Scientist: The target is the transposase IS204/IS1001/IS1096/IS1165 zinc-finger domain-containing protein from Eubacteriales.

Target sequence: MKFIKQLDPNLDYISHEIKDGKCYITVTSNRKEVTCPFCGWPSSRIHSTYNRTFQDLPIQGNKVFIIIRNRKFFCDNSDCNHTTFAERFDFISY

Starting binder: SERELRRLFRSISRKFAREGARLARRAAEEKSAEEGLFFFYVPARKLAREEGRRIRRSGLSRKAKRRALEEMLREYAKNFAGPDSEKELLRFVQ

Colleague: All structures and effects on binding here are computed predictions, not measurements.

Scientist: Binder R56, in helix 2, rests against target Y94. Explain what R56S does to predicted binding.

Colleague: It leaves predicted binding essentially unchanged. Serine makes no lasting contact, and binder F92 loses touch with target Q55 and D56, so these interactions seem dispensable. The starting design remains the reference, the best so far, on which each candidate is built.

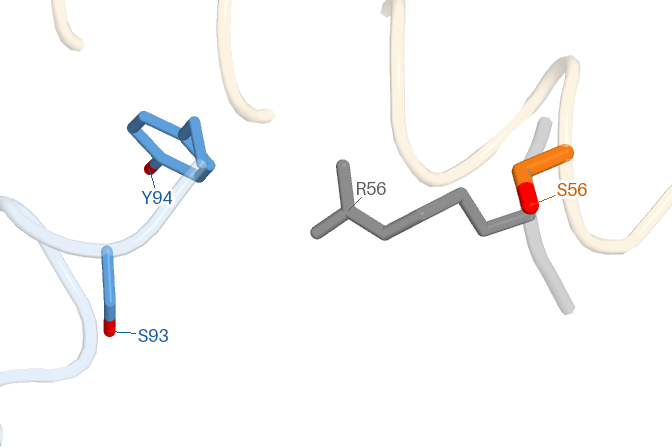
R56S near target S93 and Y94, with the old side chain gray, the new one orange and target residues blue. Only one of the repeated predictions is pictured each time, with dashes for its possible hydrogen bonds; the text follows the consensus of the predictions, so the two can differ.

Scientist: Binder R49 hydrogen-bonds to the backbone of target L7, while binder A81 sits against target P58 and forms a backbone hydrogen bond with G61. How does R49K/A81E compare with the reference?

Colleague: It falls short in predicted affinity and is dropped. The model cannot place this binder reliably. Lysine may lose arginine's hydrogen bond, or glutamate may crowd the target loop, but the effects cannot be separated.

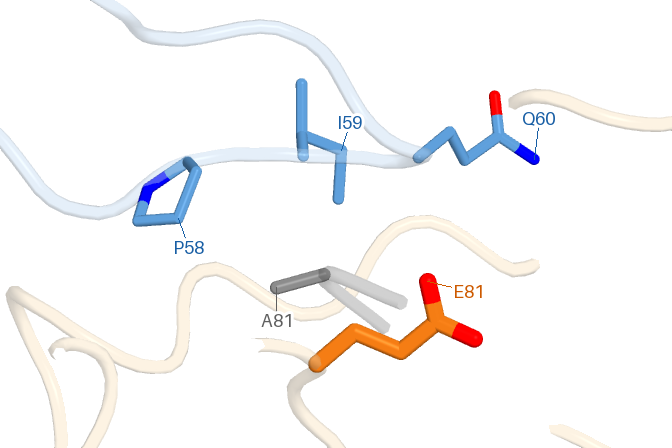
A81E laid onto the reference pose, beside target P58, I59 and Q60.

Scientist: Binder R45 forms a salt bridge with target D56, hydrogen-bonds to the F91 backbone and lies against L7, L57 and Y94. What does R45E do?

Colleague: It greatly weakens predicted binding, leaving no trustworthy pose. Glutamate would put a negative charge beside target D56, probably turning attraction into repulsion. R45 stays.

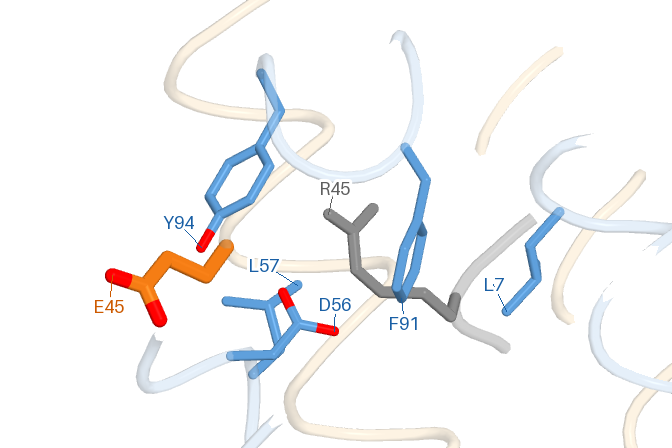
R45E laid onto the reference pose, among target L7, D56, L57, F91 and Y94.

Scientist: Binder F38 covers target M1, F3, H16, C23 and I25, and R49 has its bond to the L7 backbone. Is F38P/R49P predicted to bind less well than the reference?

Colleague: Yes, far weaker binding is predicted, with the binder's placement uncertain, so it is discarded. Proline lacks the backbone NH that a helix uses for hydrogen bonding, and these substitutions probably distort helix 2 besides removing the original side chains.

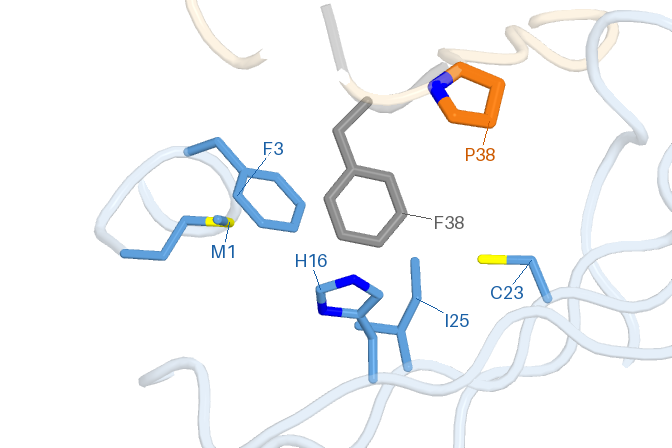
F38P laid onto the reference pose, facing target M1, F3, H16, C23 and I25.

Scientist: F38I/L89A changes that same phenylalanine along with binder L89, which leans on target L57 and P58. Explain its effect.

Colleague: It enhances predicted binding and becomes the reference. I38 keeps target M1, H16 and I25, while A89 only grazes its old partners. Binder F39 now reaches target F3, V42 reaches L7, and E88 reaches P58. Smaller hydrophobic side chains may let the binder settle differently, though neither mutation can be credited alone.

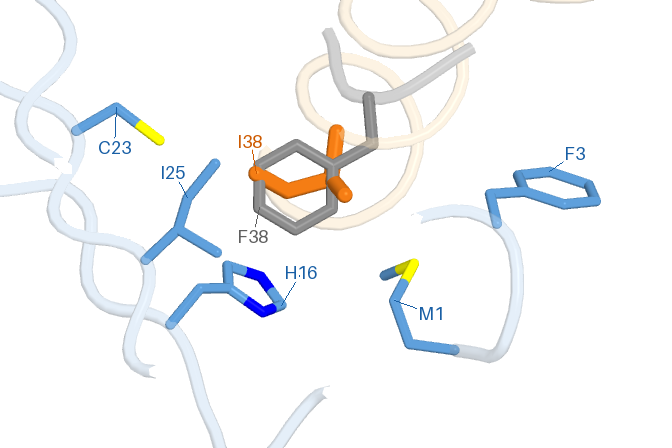
F38I beside target M1, F3, H16, C23 and I25.

Scientist: Binder E35 skims target M1 and H16, R49 bonds to the L7 backbone, and binder L73 touches target L57. How does E35D/R49K/L73A compare?

Colleague: It falls far short in the prediction and is not kept. D35 contacts target M1 and hydrogen-bonds to H16, but K49 loses the backbone bond and merely brushes L57, while A73 no longer reaches it. Those losses plausibly outweigh the gain. Both candidates containing R49K fare worse, although each has other mutations.

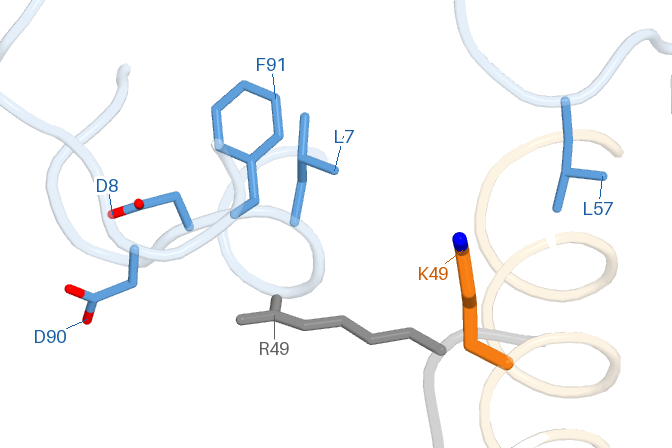
R49K near target L7, D8, L57, D90 and F91.

Scientist: In the binder, R45 pairs with target D56, K46 lightly touches Q6 and L7, and R49 holds the L7 backbone. What does R45I/K46R/R49A do?

Colleague: It weakens predicted binding, so the reference stands. I45 still meets target L7 and L57 but cannot form the salt bridge, R46 only grazes Q6, and A49 loses contact. Hydrophobic packing seems a poor substitute for the polar bonds of the original arginines.

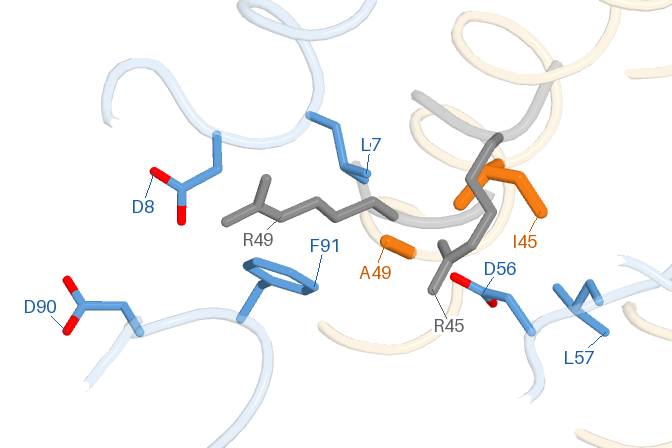
R45I and R49A near target L7, D8, D56, L57, D90 and F91.

Scientist: Binder L37 sits against target I18, C23 and I59. Binder Y76 touches L57 and hydrogen-bonds to the P58 backbone, and binder F92 lies over Q55, D56 and L57. Is L37F/Y76H/F92K expected to bind less well than the reference?

Colleague: Yes, much weaker binding is predicted, with no dependable pose, and it is set aside. Histidine and lysine would make the surroundings of target L57 more polar, and phenylalanine might crowd position 37. Any of these could be responsible.

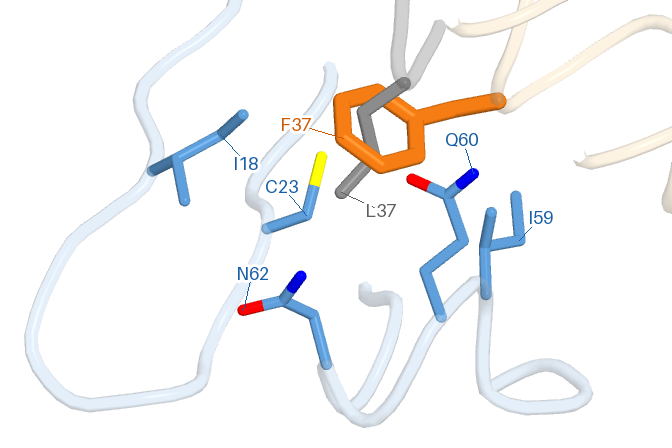
L37F beside target I18, C23, I59, Q60 and N62.

Scientist: The binder's last residue, Q94, has no persistent contact with the target. Explain what Q94N does.

Colleague: Predicted binding is about the same. Asparagine also stays clear of the target, which probably explains the indifference. The reference keeps Q94.

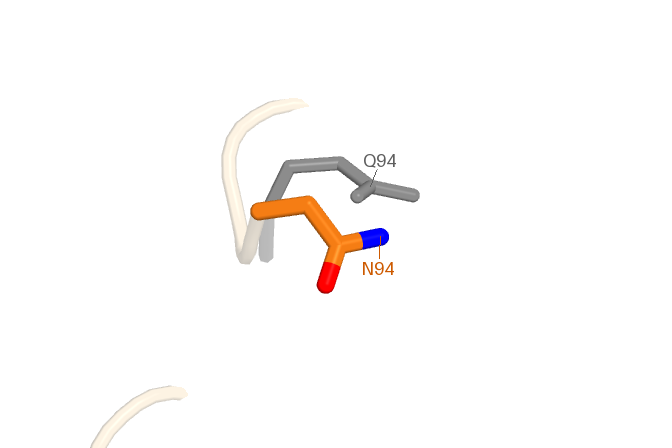
Q94N, with no target residue close enough to be drawn.

Scientist: Binder P43, within helix 2, also lacks a regular target partner. How does P43Q compare?

Colleague: It outperforms the reference in predicted affinity and replaces it. Q43 hydrogen-bonds to target Q6. Binder E34 gains a hydrogen bond to target H16, E35 meets M1 and Y41 meets L7, though I38 loses I25. The benefit may come from the new polar contact, from relieving a proline's strain on the helix, or both.

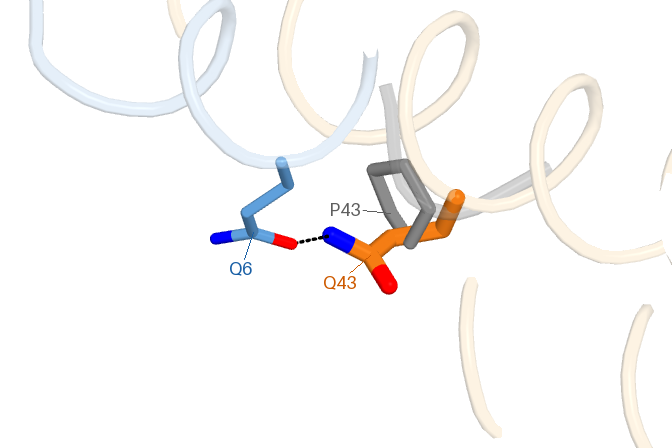
P43Q beside target Q6.

Scientist: Binder E30 touches target F3, Y76 holds L57 and the P58 backbone, and binder E88 hydrogen-bonds to Q55 and touches P58. What does E30R/Y76W/E88L do?

Colleague: Nothing notable; predicted binding holds steady, and the reference stays. R30 still touches target F3. W76 preserves the backbone bond and L57 contact while adding I59, and L88 gives up the Q55 bond but lies against P58 and K63. Tryptophan seems able to do tyrosine's job, although gains and losses could be cancelling.

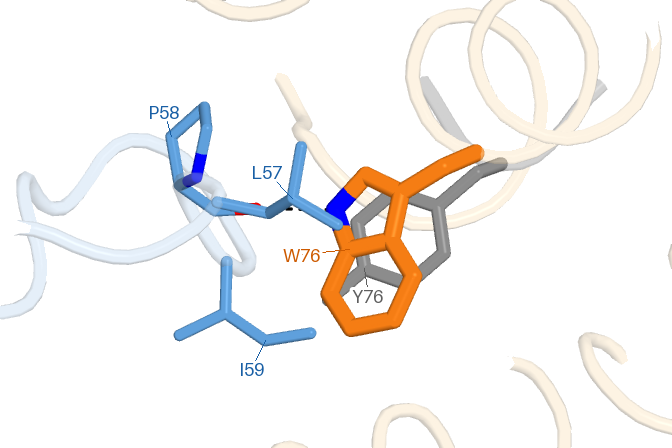
Y76W against target L57, P58 and I59.

Scientist: Besides E30 on target F3, binder E34 bonds to H16 and touches I18. Binder Y41 hydrogen-bonds to D56 amid L7, I25, I59, V64 and I66. Is E30K/E34D/Y41Q predicted to bind less well than the reference?

Colleague: No, comparable binding is predicted, so nothing is carried forward. K30 loses contact, but D34 keeps its partners. Q41 touches target I59 and V64, retains the D56 bond and adds one to the L57 backbone. That extra bonding may compensate for losing the ring's broader packing.

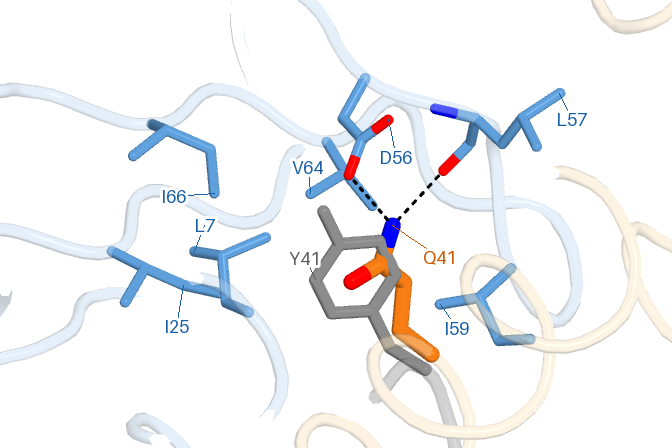
Y41Q among target L7, I25, D56, L57, I59, V64 and I66.

Scientist: Binder K46 now touches and hydrogen-bonds to target Q6. Explain what K46R does by itself.

Colleague: It leaves predicted binding much as it is, and K46 remains. Arginine makes the same contacts, so either long, positively charged donor seems to serve. This hints that the shortfall of R45I/K46R/R49A comes from its other mutations.

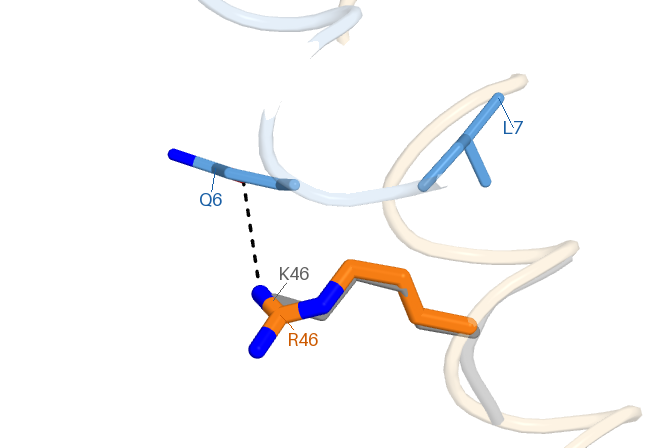
K46R near target Q6 and L7.

Scientist: Binder V42 nestles against target F3 and L7. How does V42N compare?

Colleague: It falls short in predicted affinity, so valine stays. N42 touches target F3 and hydrogen-bonds to its backbone, but loses L7. Binder F39 also leaves target F3, and R49 loses a bond to the Q6 backbone. A new hydrogen bond apparently does not repay putting a polar group into this hydrophobic patch.

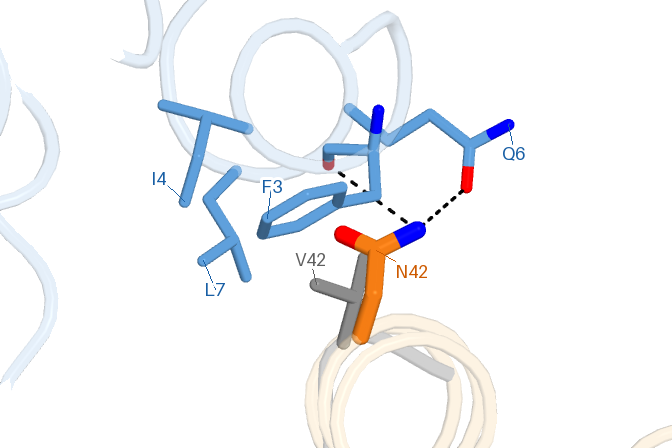
V42N beside target F3, I4, Q6 and L7.

Scientist: Binder L37 contacts target I18, I59 and Q60, and binder F80 forms a backbone-to-backbone hydrogen bond with Q60. What does L37M/F80N do?

Colleague: It weakens predicted binding and is dropped. M37 keeps those contacts and adds target C23, and N80 retains the backbone bond, so the local contacts do not explain it. Binder Y41 loses packing against target L7 and D56, and K46 loses its Q6 bond, perhaps reflecting a wider shift.

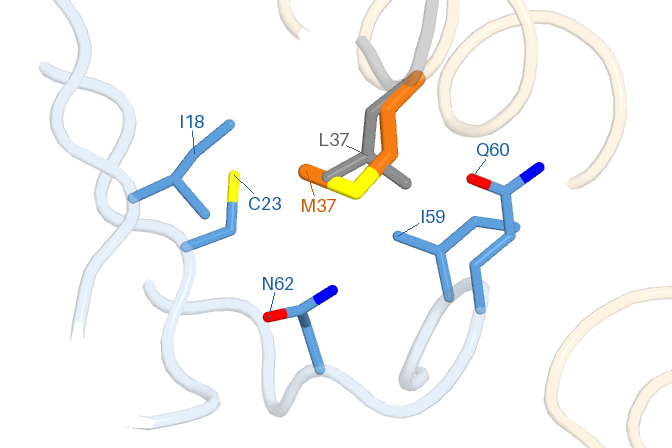
L37M beside target I18, C23, I59, Q60 and N62.

Scientist: Binder S85, in a loop, only brushes target P58 and G61. Is S85K expected to bind less well than the reference?

Colleague: No, similar binding is expected, and the reference is unchanged. The longer lysine lies more fully against both residues, while binder Y41 loses packing against target D56. More contact here seems insufficient by itself.

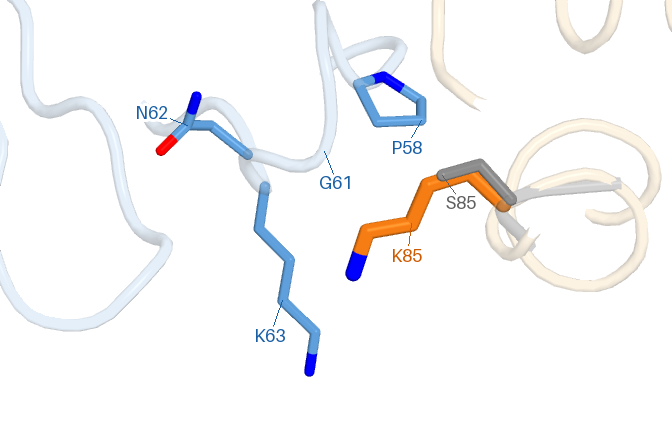
S85K near target P58, G61, N62 and K63.

Scientist: Binder F39 touches target F3, A48 just grazes L57, and S85 brushes P58 and G61. Explain what F39W/A48I/S85K does.

Colleague: It enhances predicted binding and becomes the reference. W39 lies against target F3, I48 reaches L57, and K85 meets P58 and G61. Binder I38 gains target F3 and I25, and E88 forms a salt bridge with K63, although Y41 and R49 lose packing against L7. Since S85K alone changes little, the larger hydrophobic residues probably contribute, but their shares are unresolved and the lysine may help in combination.

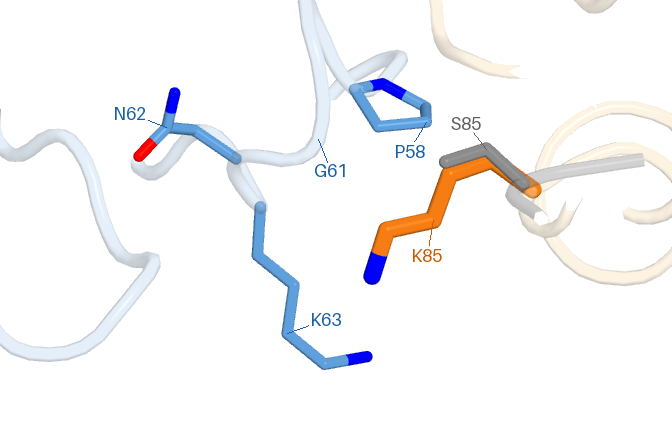
S85K, as part of F39W/A48I/S85K, near target P58, G61, N62 and K63.

Scientist: Which design is best overall?

Colleague: That last candidate, which carries F38I/F39W/P43Q/A48I/S85K/L89A. It is predicted to bind far better than the starting design, with a confidently modelled interface.

Final binder: SERELRRLFRSISRKFAREGARLARRAAEEKSAEEGLIWFYVQARKLIREEGRRIRRSGLSRKAKRRALEEMLREYAKNFAGPDKEKEALRFVQ

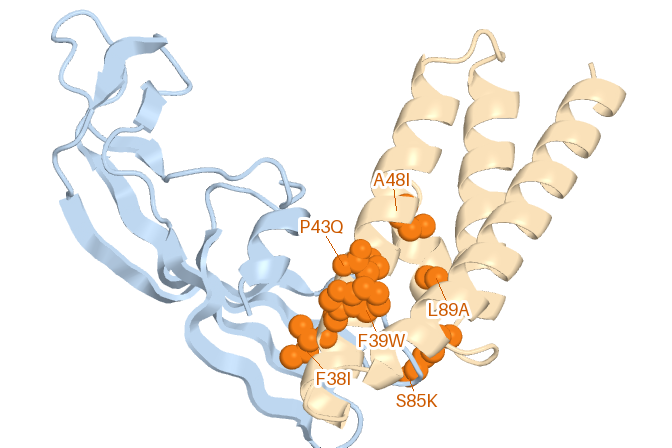
The whole final complex, with the target pale blue, the binder pale orange and side chains that differ from the start as orange spheres.

Scientist: What does this target want from a binder?

Colleague: The predictions favor an unbroken helix 2 with a hydrophobic face. Binder L37 covers target I18 and I59, while I38, W39 and V42 cover the patch formed by M1, F3, L7 and I25. Binder I48, L73, Y76 and F92 surround target L57, and F80 and A81 bond to the backbone at Q60 and G61.

They also favor well-placed polar groups: binder R45 against target D56, R49 at the Q6 and L7 backbone, and Q43 with lysine or arginine at 46 beside Q6. Binder position 41 appears to accept tyrosine or glutamine, both bonding to target D56, and position 34 either acidic residue beside H16. Binder positions 56 and 94 seem to matter little.

The predictions argue against a negative charge at binder position 45, a polar residue like asparagine at 42 and prolines within helix 2. Less certainly, because those mutations come in groups, they discourage replacing R49 or stripping hydrophobic cover from target L57.